# Designing a minibinder against an SRPBCC domain-containing protein

The target is an SRPBCC domain-containing protein from Eubacteriales.

Target sequence: MAYAEKTVFIERQVTEVFQFVLDGENNKLWRPTVKDIKRMEDKPVGVGTVFIQGMNGPNGMRINADYEIIECDMDKKIVFKVLNGPSLPIGTFSFETQDKGTKVTFSMNEASVIDPARDHHLQKVVDALTGLKEYLESRE

Starting binder: VARRRRVVYIRFRTESGRENVFRFVLRDGEVESMDGSYFDLEPDSPDMRRLIRALREYLRRER

Computed backbone of the complex, before any changes:
Amino acid sequence: MAYAEKTVFIERQVTEVFQFVLDGENNKLWRPTVKDIKRMEDKPVGVGTVFIQGMNGPNGMRINADYEIIECDMDKKIVFKVLNGPSLPIGTFSFETQDKGTKVTFSMNEASVIDPARDHHLQKVVDALTGLKEYLESRE
Amino acid sequence: VARRRRVVYIRFRTESGRENVFRFVLRDGEVESMDGSYFDLEPDSPDMRRLIRALREYLRRER
Repeated sequence: MAYAEKTVFIERQVTEVFQFVLDGENNKLWRPTVKDIKRMEDKPVGVGTVFIQGMNGPNGMRINADYEIIECDMDKKIVFKVLNGPSLPIGTFSFETQDKGTKVTFSMNEASVIDPARDHHLQKVVDALTGLKEYLESRE
Repeated sequence: VARRRRVVYIRFRTESGRENVFRFVLRDGEVESMDGSYFDLEPDSPDMRRLIRALREYLRRER
């Protein structure tokens, strides 16, 4: 199983951080690899919500990385499943109020993968969490 | 002169020895997108370049 995680502390209230992450259309604001993203249906975001997401690929090719929210524990946890391809990684955001801010942990796992290069890729994915901290702490 | 979208599947073995069927979406004969969740395939890897070459070769042989 390939696995990676990253933890950051964000000097913002847990509800603000959680709601920002829950709305996947915000991914393009803090994840530089996101080319485009849109909620599939115009409904409140929750379990079952699908985001149609594309990443920048070689030669301008779009890498399809659609995902579905499969768990949503308000202000505590979001779990999503990538929908494109045979390897279906699971991503987890965990939120914890700490002092005057929020501790956020982002992890990724791929149960069917046995490749050291894939572990390094997942680490680059979760390392993007630093960009979330920087974005949220710099606005307003 | 109609625009045509098409799905193409390419059977391909990465250097790790794992074989997959890769799904591509094409528009007007050009690669528009591919699925991103393939276990031992990195977007900036030699295998990705080989896979794109294989796809382009497949398309060149079609009528």

All structures and effects on binding described here are computed rather than measured.

## Trial 1: G36F/D40P

In a binder loop, G36 pairs with the backbone of target N64, and D40 lies near the like-charged target D115. Given G36F/D40P, the variant is expected to fall far short of its parent, the starting design, in binding. No reliable pose emerges. Losing glycine or adding proline could each restrict the loop's shape.

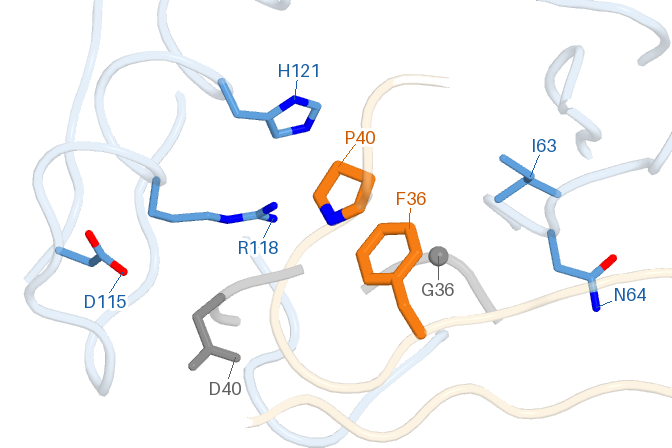
G36F/D40P near target N64 and D115, with old side chains gray, new ones orange and target residues blue. Dashes in these pictures mark polar contacts in a single prediction; the text goes by what most predictions agree on, which may be fewer bonds.

## Trial 2: D35W

D35, on the binder's third strand, hydrogen-bonds to target N64 and rests against target N84. The D35W variant, modelled with the target, seems a far weaker binder. It cannot be placed with confidence, perhaps because tryptophan is too bulky for this polar site.

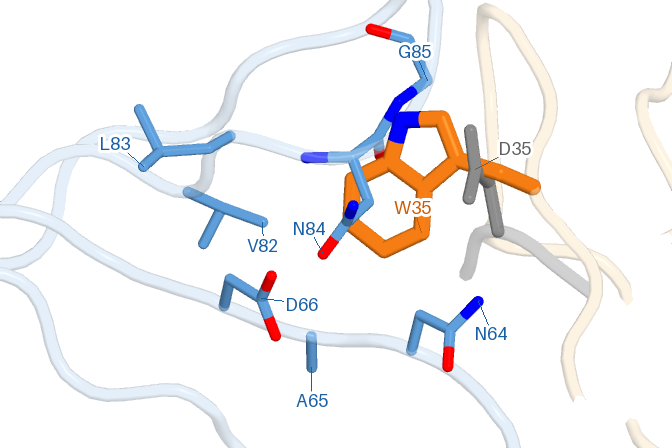
D35W overlaid on the parent's pose, beside target N64 and N84.

## Trial 3: E32Q/M34D

Binder E32 and M34 pair with the target's backbone at R62, and M34 also pairs with its N64 and contacts its M61 and I63. Set against the parent, E32Q/M34D shows far inferior predicted binding. No dependable complex forms, plausibly because aspartate brings charge onto a hydrophobic patch, though E32Q may contribute.

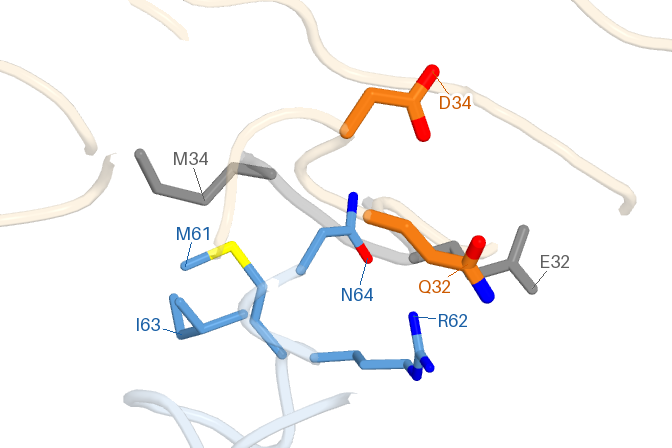
E32Q/M34D overlaid on the parent's pose, along target M61 to N64.

## Trial 4: Y38E

Binder loop residue Y38 leans on target P86. With Y38E in place, the binder is predicted to outperform the parent, and becomes the new parent. On the target, E38 forms a salt bridge with R31, hydrogen-bonds to T33, touches M55 and V125, and bonds through its backbone to H121. Its loop neighbours gain contacts too, suggesting that the charge pair helps seat the whole loop.

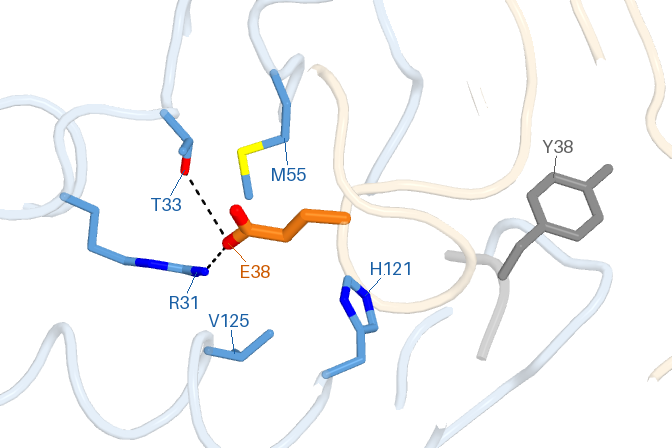
Y38E near target R31, T33 and H121, with the old binder overlaid on the new pose.

## Trial 5: M34I

Binder M34 lies across target M61 and I63. M34I leaves the binder weaker in the prediction. Isoleucine keeps that packing and the strand pairing, but an additional hydrogen bond to target N64 goes, as do loop contacts with target A65 and V125. Branching near the backbone may sit poorly with this loop arrangement.

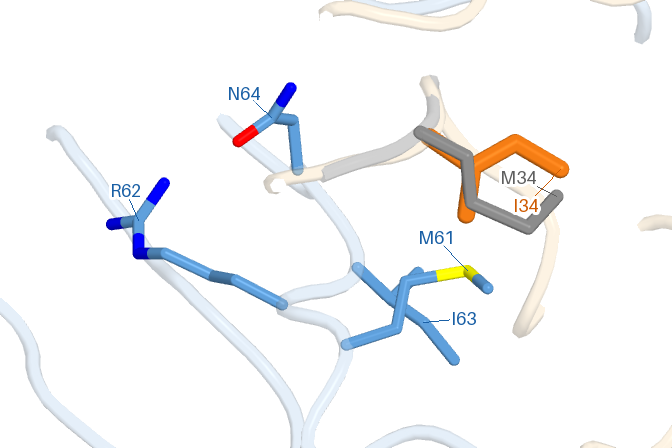
M34I beside target M61, I63 and N64.

## Trial 6: F24G/D40P

F24, on the binder's second strand, contacts target M61, while binder D40 touches target P86 and hydrogen-bonds to target S87 and R118. F24G/D40P, compared with the parent, is predicted to reduce affinity sharply. The pose becomes uncertain. Glycine removes hydrophobic cover and proline lacks both carboxylate and backbone NH, so either could be responsible.

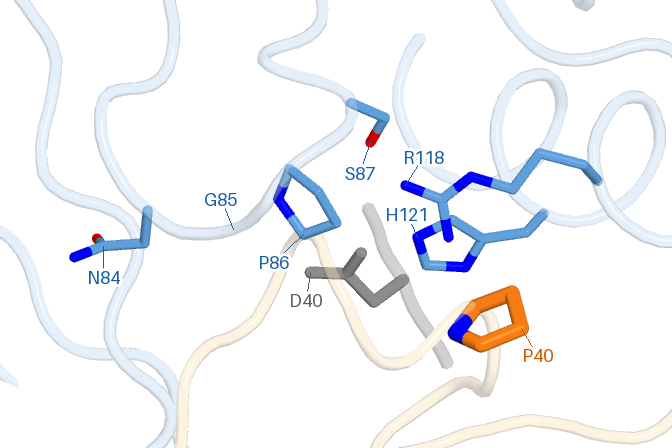
D40P near target P86, S87 and R118.

## Trial 7: N20L/E42D

Binder N20, on the second strand, meets target P86, and binder loop residue E42 touches target H121 and forms a salt bridge with target K124. Given N20L/E42D, the variant is expected to surpass the parent, and both replacements are kept. D42 retains the bridge, and binder S16 switches from target D115 to D119. L20 still meets the proline ring and probably suits its nonpolar face better, but neither replacement is tested alone.

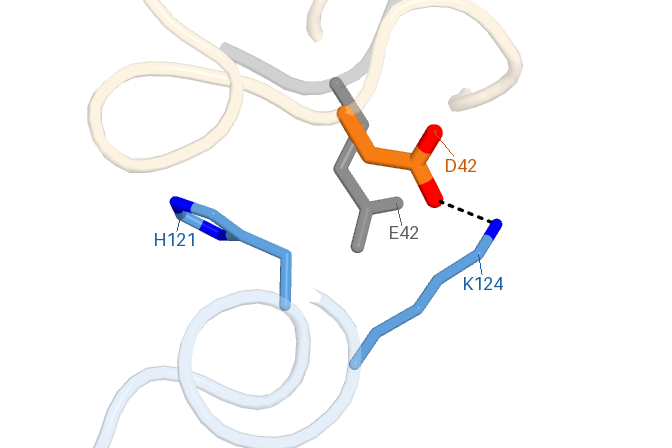
E42D beside target H121 and K124.

## Trial 8: V21I/F39M

Binder V21 only grazes target P86, whereas F39, in the binder's loop, nestles among target residues including P89, M108, E110 and L122. The modelled V21I/F39M variant is seemingly a weaker binder. I21 stays peripheral, while M39 gains target V125 but loses target A2, N109 and E110. The aromatic ring may fill this site better.

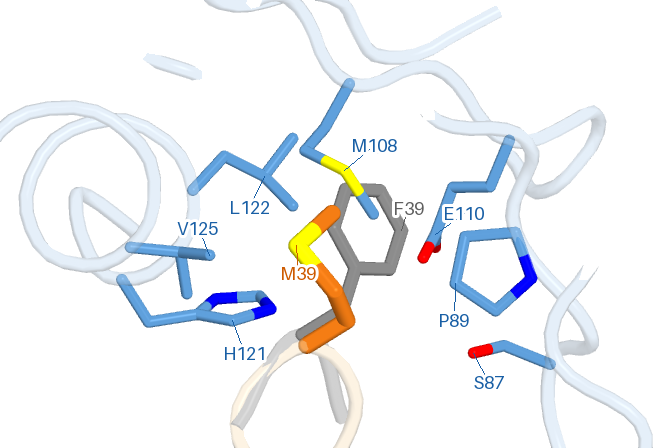
F39M among target P89, M108, L122 and V125.

## Trial 9: E32W/M34H

Binder E32 and M34 pair with the target strand, with the methionine covering target M61 and I63. When E32W/M34H is set against the parent, its computed binding is far inferior. No trustworthy pose results. Polar histidine may suit the patch poorly, although the large tryptophan could also interfere.

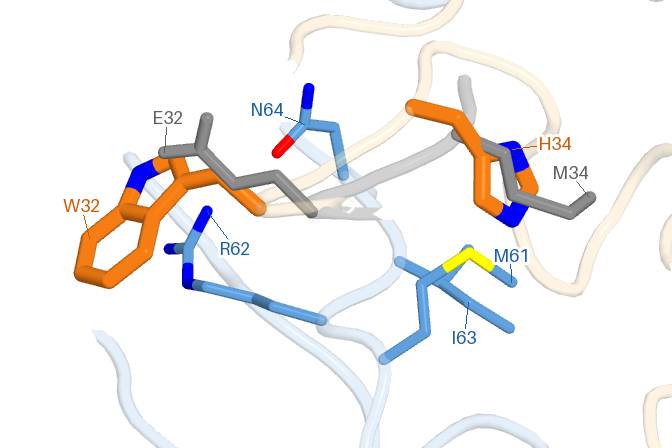
E32W/M34H along target M61 to N64.

## Trial 10: F24L/M48F

Binder F24 touches target M61, and M48, on the binder's helix, touches target P58. With F24L/M48F in place, the binder is predicted to underperform the parent by a wide margin. F48 keeps its partner, but L24 has no stable contact, and backbone hydrogen bonds to target G85 and H121 disappear. Leucine's shorter reach is a plausible cause, as is the added bulk on the helix.

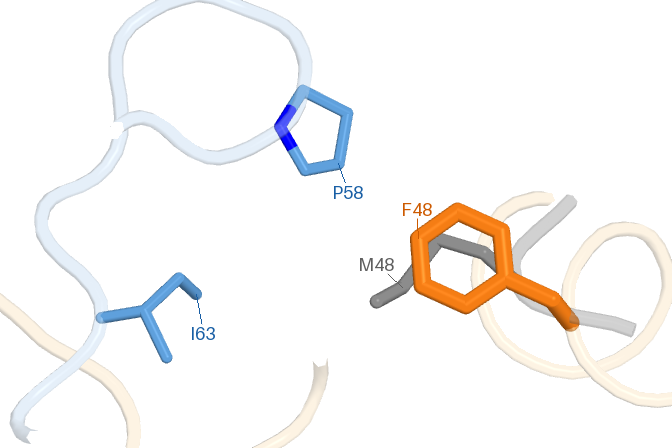
M48F near target P58 and I63.

## Trial 11: F24H/G36L

Binder F24 covers target M61, and binder G36 pairs with the backbones of target N64 and G85. F24H/G36L leaves a far weaker predicted binder. Its placement is unresolved. Histidine may be too polar for the methionine, or leucine too large for the close backbone approach.

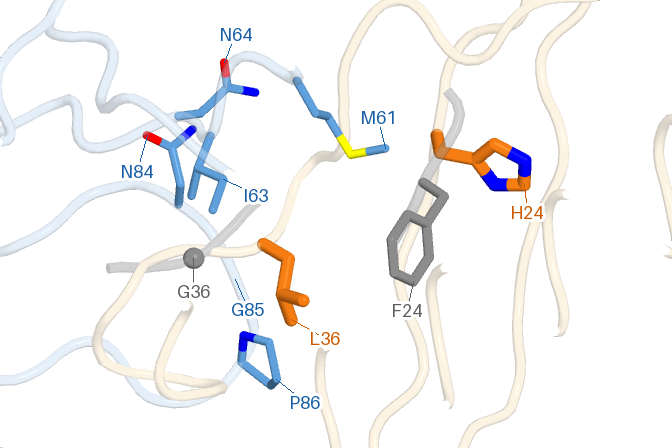
F24H/G36L near target M61, N64 and G85.

## Trial 12: M34L/F39I

Binder M34 sits on target M61 and I63, and binder F39 among target P89, M108 and L122. M34L/F39I is predicted to reduce affinity greatly relative to the parent. L34 preserves its contacts, but I39 only brushes target R118 and H121. The pose shifts, and binder E38 loses its bonds to target R31 and T33. This points to F39I without isolating it.

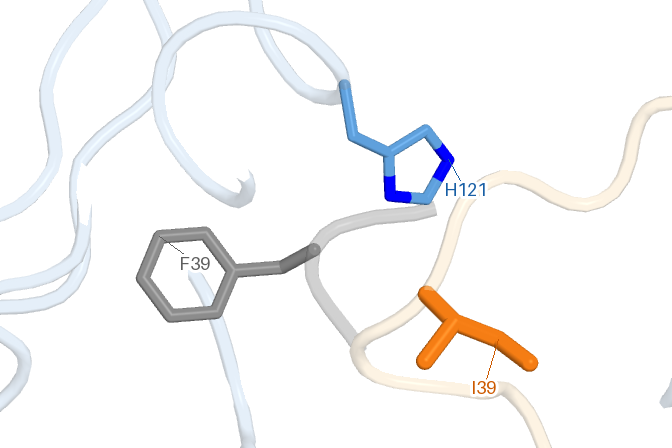
F39I near target H121, with the old binder overlaid on the new pose.

## Trial 13: D40L

Binder D40 rests on target P86 and hydrogen-bonds to target S87. Given D40L, the variant is expected to fall short of the parent. In a shifted pose, L40 reaches target M55 and A65, binder L41 meets target V125, and binder E38 loses its bonds to target R31 and T33. The new packing apparently does not repay the lost polar contacts.

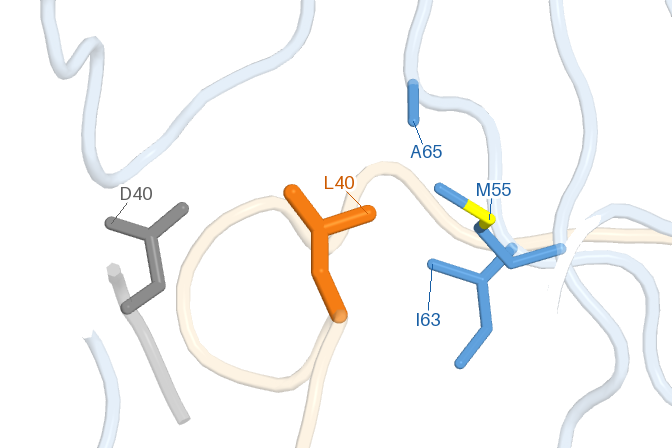
D40L near target M55 and A65, with the old binder overlaid on the new pose.

## Trial 14: D40L/L41G

The parent still has D40 bonded to target S87, and its L41 scarcely reaches target H121. The D40L/L41G variant, modelled in complex, seems a stronger binder, and becomes the parent. The pose shifts, placing L40 against target M55 and V82, while binder E38 trades its salt bridge with target R31 for one with target R118. Since D40L alone ranks lower, L41G makes the difference here, probably by letting the loop bend to seat the leucine.

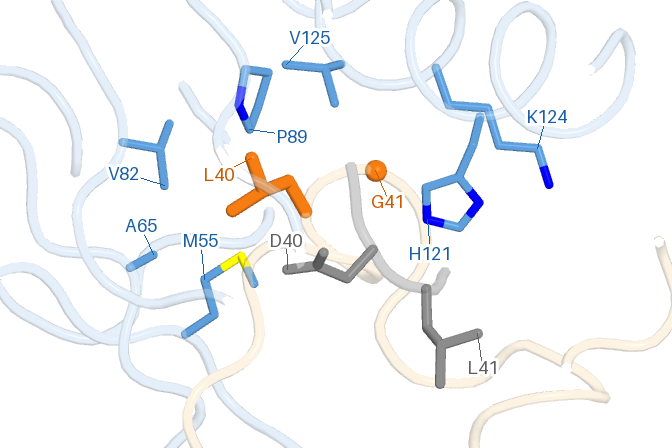
D40L/L41G near target M55, V82 and H121, with the old binder overlaid on the new pose.

## Trial 15: A2S/M34I

Binder A2 has no lasting target contact, while binder M34 still covers target M61 and I63. Set against the parent, A2S/M34I is indistinguishable in predicted binding and is not kept. S2 stays uninvolved. I34 again loses the additional bond to target N64, but binder S33 gains one there and binder I52 reaches target P58, which may compensate in this pose.

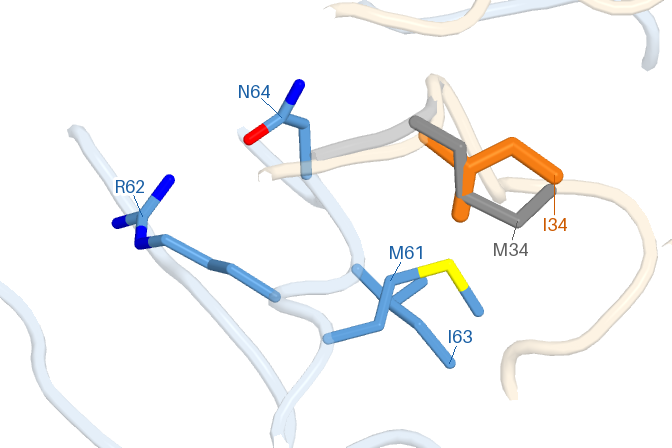
M34I against target M61 and I63.

## Trial 16: R11P/M34I

R11, on the binder's first strand, makes no consistent target contact, and binder M34 lies on target M61 and I63. With R11P/M34I in place, the binder is predicted to match the parent, which is retained. P11 stays off the interface, the contact changes of the previous trial recur, and binder R18 gains a hydrogen bond to target S87. This parent seems to tolerate I34 better than the earlier one.

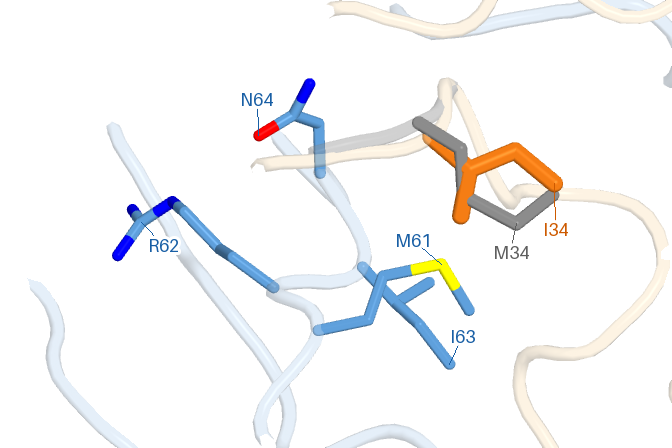
M34I alongside target M61 to N64.

## What the target wants from a binder

The best design carries N20L/Y38E/D40L/L41G/E42D. Its interface is modelled with confidence, and its predicted binding is far better than that of the start.

Final binder: VARRRRVVYIRFRTESGRELVFRFVLRDGEVESMDGSEFLGDPDSPDMRRLIRALREYLRRER

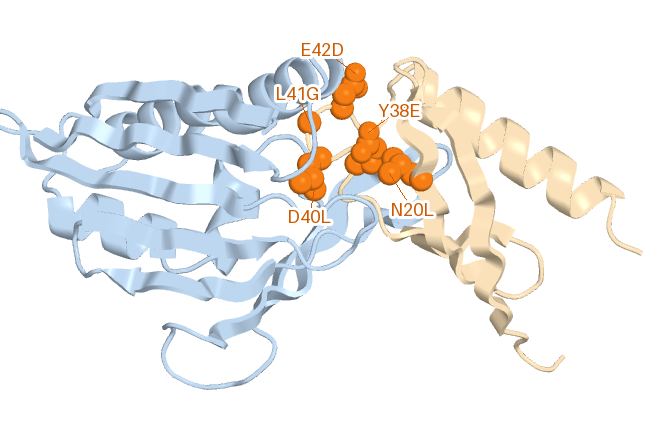
The final complex, with the target pale blue, the binder pale orange and side chains that differ from the start as orange spheres.

The predictions favor a binder whose residues 32 to 36 pair with the target backbone at R62 and N64. Beside this pairing, binder F24, V31, M34, M48 and I52 give hydrophobic cover to the target patch of P58, M61 and I63. Methionine is the safest choice at binder position 34, with isoleucine tolerated in the final setting. Binder L20 and F22 offer nonpolar surface to target P86.

In the binder's loop, the predictions favor acids at 38 and 42, facing target R118 and K124, and a small polar S37 bonding to the target backbone around G85. Leucine at 40 suits target M55 and V82 when glycine follows it. Phenylalanine appears preferred at 39 in the earlier pose, though it is not a main contact in the final one.

The predictions argue against bulk at binder positions 35 and 36, polar or charged residues at 34, loss of phenylalanine at 24, and proline at 40. Of these, only D35W is tested alone, so the other cautions are inferred from paired replacements.